# Design review: a minibinder against a bacterial ABC transporter domain

The binder covers a stretch of helices, loops and strands on a bacterial ABC transporter domain-containing protein. This surface combines exposed aliphatic and aromatic side chains with several arginines, asparagines and aspartates.

Target sequence: MIECKDIVKTYKNGEMETVALKGVTFTIKNGEFVAIMGPSGSGKSTLMHIIGCLDAPSSGTYRLDGHDVSKLSDDELADIRNRKIGFVFQTFNLLPRATVLRNVSLPLVYAGMGSEKREKAAAAALSAAAFPEKFWQHLPNQLSGGMTQRVAIARALVNDPSLILADEPTGNLDTQTGEMVLDTFQRLHTEQKRTIVLITHEVYVAEHAERIIQIKDGGIVGDDTVKHRRMANHHNFK

Starting binder, 71 residues: MAAEVLEELNDIIDPVEADPSLGIKIKRSSYRKDGRPYYRFKITYPDGSVFDIVLKVIPNGVIPLTRGPYR

Backbone model:
């Protein structure tokens, strides 16, 4: 559960001060699929960094799963980030000489988990992301862009996070390939009750969520249920 | 514990570093902070995005402080 109250973020460059967020207030309940939309310079990336525990607010309160994380140190934020948040970025950032399975297991290597337990957990994450078993031993350059992003989604799942935070996850993909990725997010939401926050500038993408929060000039200007939610065509993926 | 994690990461990263055709830049560093060793693998992709792996070594293993991937 995400609770933001009066979140302000200010950046200082010498004597210049830029107010990126001007006091944003909202909540996202467990199991919601929410899109955050806004134009360039709206503050959506700043908000994504705060929600993702990549940065702290200048003032206001951010609670994640009932715990106030707004005033944590960098080390404490990193601990929360690594335990509770799975990230999916526009760039896939896979290690091209490691197999799919090995790429997905990487966060568990950080945790010092033994190889047998790592492989089992990585396999479960790939299955949850609807990634075909026949490609588990493939290298990333043997995959389509959509399948490559599903590997990144599986990597984000492998630590069993409470929040999946996706930043322009289809921005490098054509429409058809992007639908495969969006289907994966919709299935994670509906079948596994995952909490998903998706950041996008594209209305078409945002309409795959159940709710859209709109940001402009550092403030929330809309927060609406999607009445005619787009459903990705998932039967094309087995 | 820490040595095993680092060995596993090196096994994954060394083949990438060995292939310049990938256009991936890897910077490895180590430092000490507050009496603890830290290890960093900064992986920069051709599009400028970064996968920044940071590990804090503790007596019984490592704590990941990783910030990536990001742009």
């Amino acid at each position: 559960m995400i609770e933001c109250k009066d979140i302000v973020k200010t950046y200082k460059n010498g004597e210049m001060e830029t107010v990126a967020l001007k006091g944003v207030t909202f909540t996202i309940k467990n199991g919601e699929f929410v899109a955050i939309m806004g134009p360039s310079g709206s503050g959506k990336s700043t908000l994504m960094h705060i929600i993702g525990c990549l940065d702290a607010p200048s003032s206001g309160t951010y609670r994640l799963d009932g715990h106030d994380v707004s005033k944590l140190s960098d080390d404490e934020l990193a601990d929360i980030r690594n335990r509770k948040i799975g990230f999916v970025f526009q760039t896939f950032n896979l290690l091209p000489r490691a197999t799919v399975l090995r790429n997905v297991s990487l966060p568990l290597v950080y945790a010092g988990m033994g190889s047998e337990k790592r492989e089992k957990a990585a396999a479960a994450a790939l299955s949850a992301a609807a990634f075909p078993e026949k490609f588990w031993q493939h290298l990333p350059n043997q995959l389509s862009g959509g399948m490559t992003q599903r590997v990144a989604i599986a990597r984000a799942l492998v630590n069993d996070p409470s929040l999946i935070l996706a930043d322009e996850p289809t921005g490098n993909l054509d429409t058809q390939t992007g639908e495969m990725v969006l289907d994966t997010f919709q299935r994670l939401h509906t079948e596994q009750k995952r909490t998903i926050v998706l950041i996008t500038h594209e209305v078409y993408v945002a309409e795959h969520a159940e709710r859209i929060i709109q940001i402009k000039d550092g403030g929330i200007v809309g927060d609406d249920t999607v009445k005619h939610r787009r459903m990705a065509n998932h039967h094309n993926f087995k | 514990m820490a040595a095993e994690v680092l060995e596993e990461l090196n096994d994954i990263i060394d083949p990438v570093e060995a292939d310049p055709s990938l256009g991936i830049k890897i910077k490895r560093s180590s430092y000490r902070k507050d009496g603890r060793p830290y290890y960093r693998f900064k992986i920069t992709y051709p599009d400028g995005s970064v996968f920044d792996i940071v590990l804090k070594v503790i007596p019984n293993g490592v704590i990941p402080l990783t910030r990536g991937p990001y742009r």

At the start, the binder's helix lies against target Leu95, Arg97, Arg102 and Val109. Its third strand meets target Leu106 and Tyr110, and its C-terminal loop runs past target Arg81 toward Leu54 and Phe89. All structures and outcomes here are computed predictions, with no experiment behind them. Each step mutates the parent, meaning the best design so far, and is judged against it.

## Step 1: L22E + R67E

L22E + R67E gives a large predicted loss and is dropped. Binder loop residue 22 trades packing on target Pro96 for a salt bridge with Arg97. Binder residue 67 loses its hydrogen bond to the target Leu54 backbone and lies against target Tyr110 instead. Better charge matching apparently cannot replace the lost contacts, though the two mutations' effects are not separated.

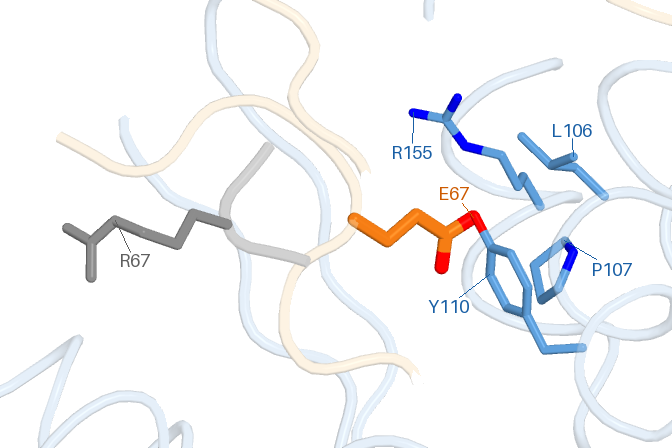
R67E near target Leu106, Pro107, Tyr110 and Arg155, with the old binder overlaid on the new pose (old side chain gray, new orange, target blue). Dashes in these pictures mark polar contacts in a single prediction; the text follows the consensus of the predictions, so the two can differ.

## Step 2: V5T + Y38R

With V5T + Y38R, predicted affinity rises, and this variant becomes the parent. On the binder's second strand, Tyr38 only grazes target Asp75, whereas Arg38 forms a salt bridge with it. In the binder's helix, Thr5 loosens the contact that Val5 makes with target Val109. The new charge pair is the likelier benefit, but it is not tested alone.

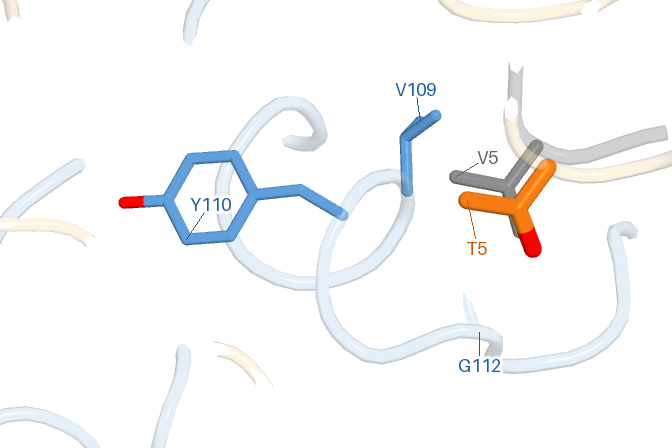
V5T beside target Val109, Tyr110 and Gly112.

## Step 3: G68P

G68P is predicted to stabilize the complex and is carried forward. Gly68, in the binder's C-terminal loop, has no consistent partner, while Pro68 rests against target Leu54, Phe87 and Phe89. The ring probably helps by covering this hydrophobic patch and may also stiffen the loop.

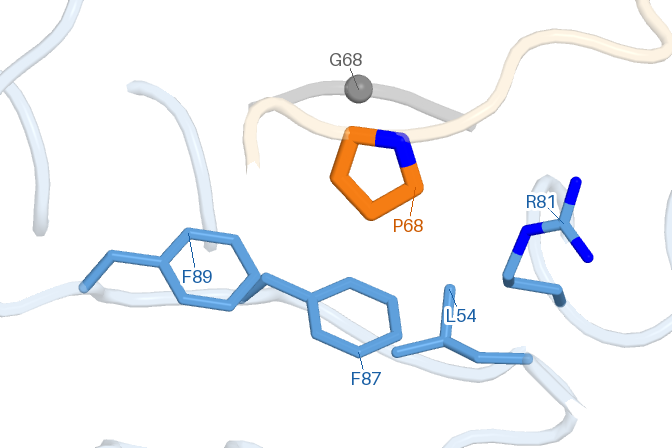
G68P with target Leu54, Arg81, Phe87 and Phe89.

## Step 4: K33R + F51T

K33R + F51T ranks far lower, so the parent stays. On the binder's third strand, Phe51 lies against target Leu106 and Tyr110; Thr51 instead hydrogen-bonds to target Asn93. Binder residue 33, on the first strand, loses a marginal contact with target Asp75. Removing the aromatic ring from a hydrophobic surface seems the greater cost.

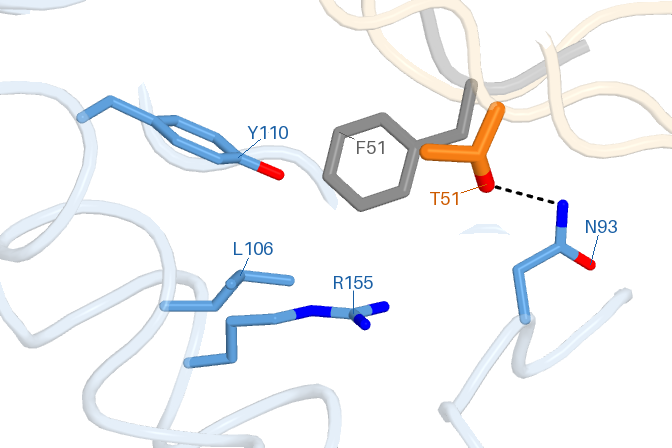
F51T among target Asn93, Leu106, Tyr110 and Arg155.

## Step 5: L9E + R38Y

Predicted affinity falls sharply with L9E + R38Y, and both mutations are discarded. The variant cannot be placed reliably on the target, so only the parent's contacts offer clues. There, binder Leu9 covers target Val109 and Tyr110, and binder Arg38 pairs with target Asp75. Because the starting design tolerates Tyr38, burying a charge at position 9 is the stronger suspect.

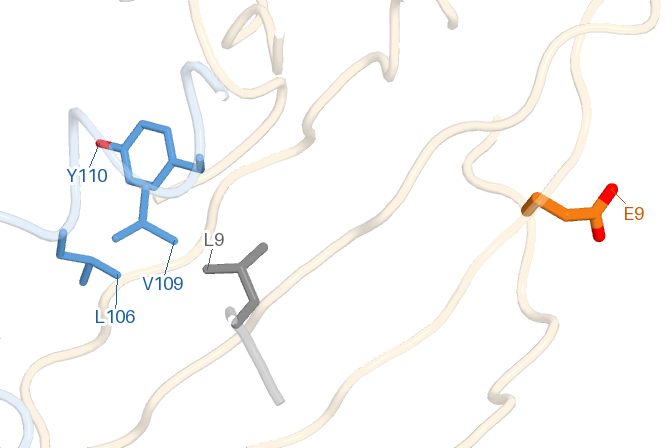
L9E overlaid on the parent's pose, near target Leu106, Val109 and Tyr110.

## Step 6: P15T + F51W

P15T + F51W is predicted to destabilize the complex severely and is not kept. In the binder's helix, Thr15 retains little of proline's contact with target Arg97. Binder Trp51 keeps target Leu106 but exchanges Tyr110 for Leu95 and Arg155, while binder Leu9 loses target Val109 and Tyr110. The larger ring may crowd its neighbors out of position.

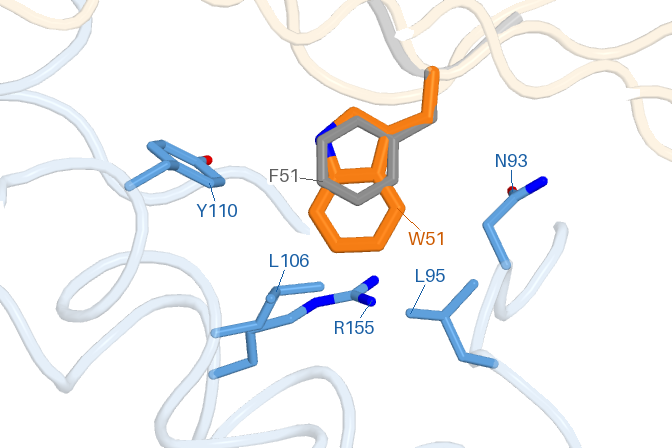
F51W with target Asn93, Leu95, Leu106, Tyr110 and Arg155.

## Step 7: L9F + L22M

L9F + L22M brings a large predicted loss, leaving the parent in place. Binder Phe9 keeps target Val109 but touches Leu106 in place of Tyr110, which binder Phe51 also loses. Binder Met22 holds target Pro96 but not Arg97. Extra bulk at position 9 plausibly disturbs the fit around the target tyrosine, although the methionine may contribute.

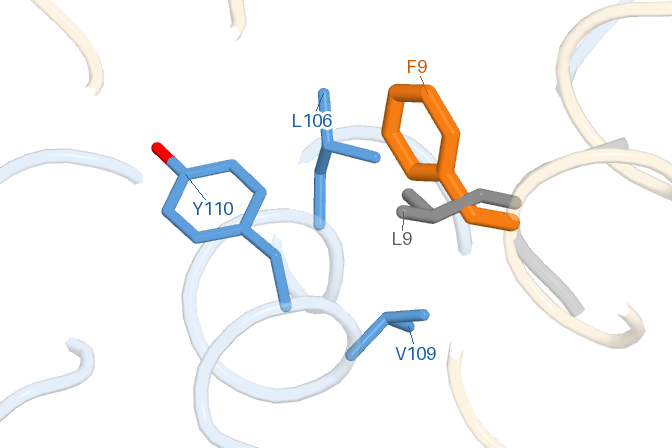
L9F beside target Leu106, Val109 and Tyr110.

## Step 8: E8D + L55I

E8D + L55I ranks higher and becomes the parent. In the binder's helix, Asp8 keeps the salt bridge to target Arg118 but gives up the one to Arg102. On the third strand, binder Ile55 meets target Tyr110 as leucine does. Binder Ile53 and Val62 gain contacts with target Leu106 and Ala111, respectively. The sheet may therefore sit more snugly, but neither mutation can take the credit alone.

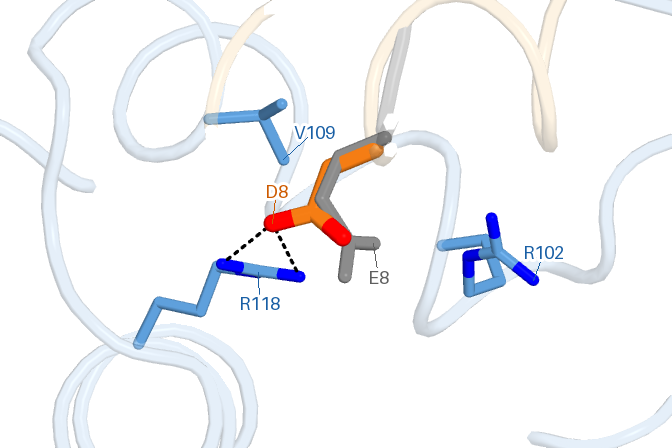
E8D with target Arg102, Val109 and Arg118.

## Step 9: L65F

L65F lowers predicted affinity and is set aside. Binder Leu65 touches target Ala78, and Phe65 also reaches target Asp74 and Asp75 and makes a backbone hydrogen bond with Arg81. However, neighboring binder Thr66 loses its backbone hydrogen bonds to target Arg81 and Asn82. These bonds may be worth more than the wider contact.

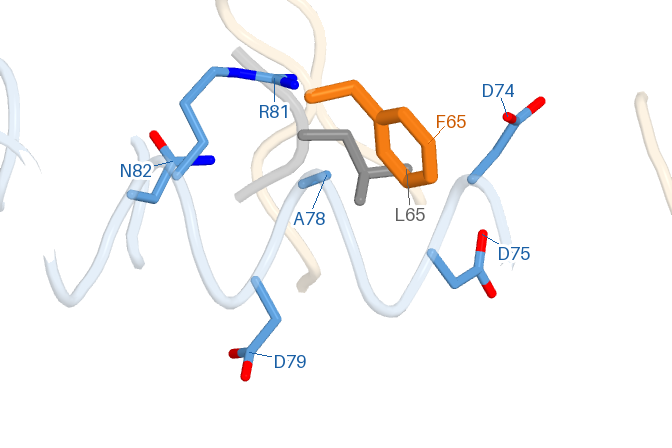
L65F near target Asp74, Asp75, Ala78, Asp79, Arg81 and Asn82.

## Step 10: I55N + L65Y

For I55N + L65Y the predicted loss is large, and the parent stands. No dependable pose emerges to show what replaces the contacts of binder Ile55 with target Tyr110 and binder Leu65 with target Ala78. A polar amide probably suits the tyrosine surface poorly, and a ring at position 65 may repeat the drawback of phenylalanine.

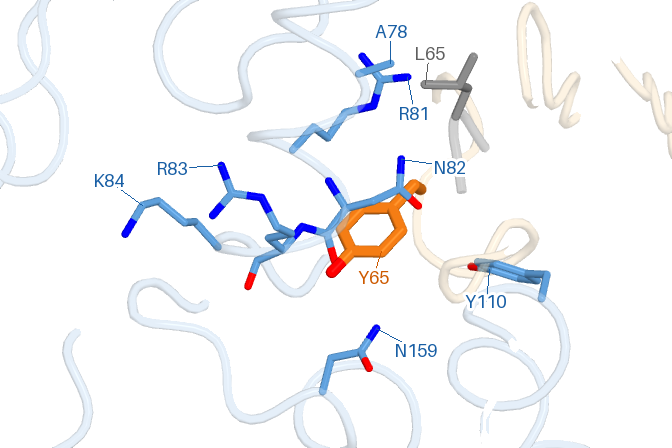
L65Y overlaid on the parent's pose, with target Ala78, Arg81, Asn82, Arg83, Lys84, Tyr110 and Asn159.

## Step 11: P15S + R67H

P15S + R67H ranks lower and is dropped. Binder Ser15 only brushes target Arg97, where proline sits closely. Binder His67 still touches target Leu54 but lacks arginine's hydrogen bond to its backbone. Either loss could outweigh the relief of removing a positive charge near target Arg81.

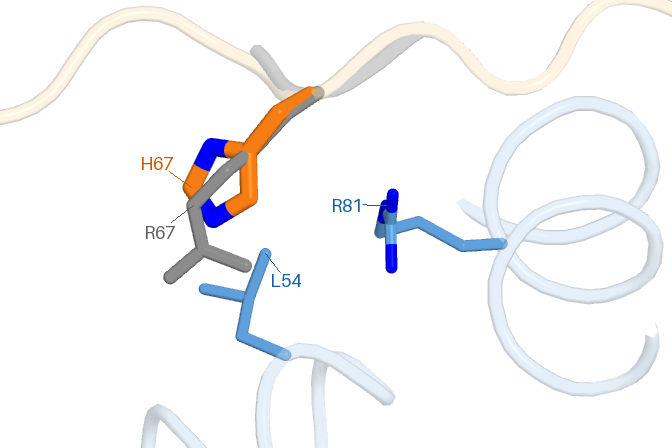
R67H beside target Leu54 and Arg81.

## Step 12: L65K + T66L

L65K + T66L is predicted to destabilize the complex greatly and is rejected. Neither new residue holds a lasting contact, so the binder loop loses their interactions with target Ala78, Arg81, Asn82 and Tyr110, and the binder moves on the surface. Lysine may be repelled by target Arg81, or leucine may not fit threonine's space.

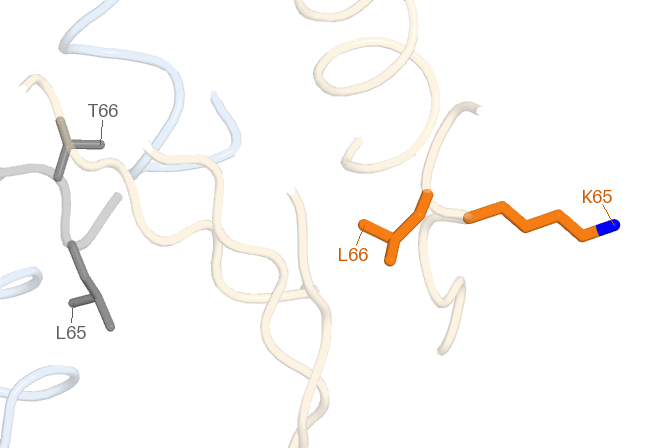
L65K + T66L with the old binder overlaid on the new pose and no target residue near enough to draw.

## Step 13: L22S

L22S leaves predicted affinity essentially unchanged, and the parent keeps Leu22. Serine has only a faint contact with target Pro96, and binder Asp19 stays against target Arg97 without its salt bridge. Leucine's packing here thus appears dispensable, suggesting that its removal alone does not explain step 1.

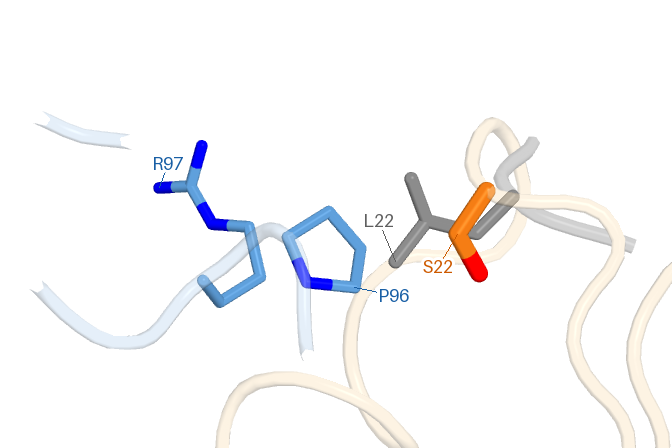
L22S near target Pro96 and Arg97.

## Step 14: I63V

I63V ranks about level with the parent and is not adopted. On the binder's fourth strand, both side chains merely skim target Asp79, so the missing methyl group probably has little work to do.

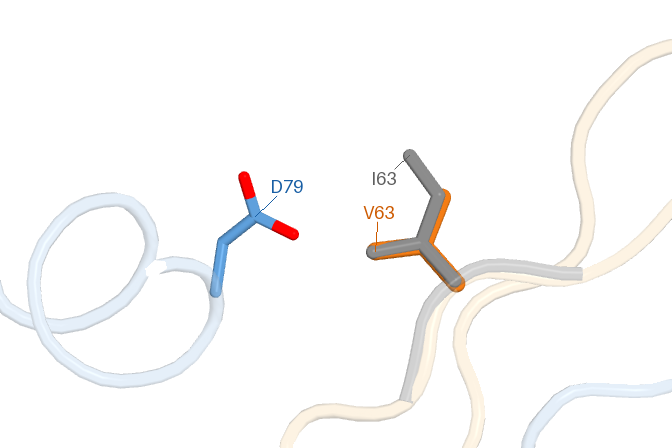
I63V beside target Asp79.

## Step 15: P64E

With P64E, predicted affinity falls steeply, and proline is retained. Binder Pro64, on the fourth strand, nestles against target Asn82, Tyr110 and Ala111. Glu64 keeps the tyrosine contact and makes a backbone hydrogen bond with target Asn82, but loses Ala111, while binder Phe51 comes off target Tyr110. A flexible, charged side chain seems ill suited to this largely nonpolar spot.

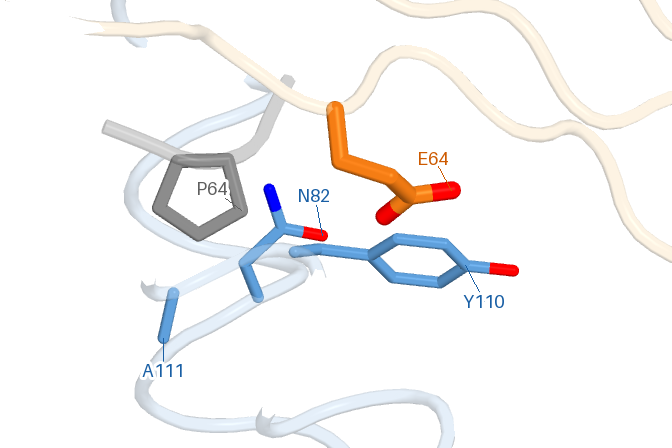
P64E with target Asn82, Tyr110 and Ala111.

## The final design: V5T + E8D + Y38R + L55I + G68P

The best design is the parent from step 8, which also carries the mutations of steps 2 and 3. It ranks far higher than the start, and its interface is predicted with confidence.

Final sequence: MAAETLEDLNDIIDPVEADPSLGIKIKRSSYRKDGRPRYRFKITYPDGSVFDIVIKVIPNGVIPLTRPPYR

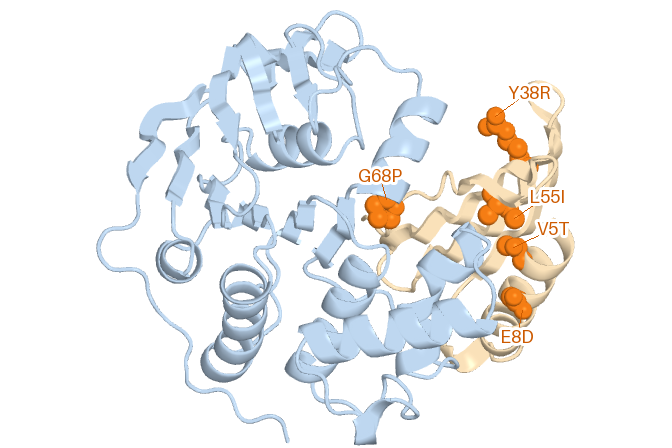
The final complex, with the target pale blue, the binder pale orange and the side chains that differ from the start as orange spheres.

## What this target wants from a binder

The predictions favor a closely fitted hydrophobic surface around target Tyr110 and its neighbors Leu106, Val109 and Ala111, supplied by binder Leu9, Phe51, Ile53, Ile55 and Pro64. Size appears to matter as much as hydrophobicity: variants with larger rings at binder positions 9 or 51 rank far lower, as do those with polar or charged residues at 9, 51, 55 or 64. Of these mutations, only P64E is tested alone.

In the binder's C-terminal loop, the predictions favor Pro68 against target Leu54, Phe87 and Phe89, the only gain traced to a single mutation. They also favor keeping binder Leu65, Thr66 and Arg67, with the hydrogen bonds of the latter two, and avoiding an aromatic ring at 65.

Around this core, the preferred design pairs binder Arg38 with target Asp75 and binder Asp8 with target Arg118, and keeps binder Pro15 against target Arg97, though none of these contributions is isolated. Binder positions 22 and 63 accept smaller side chains with little predicted effect.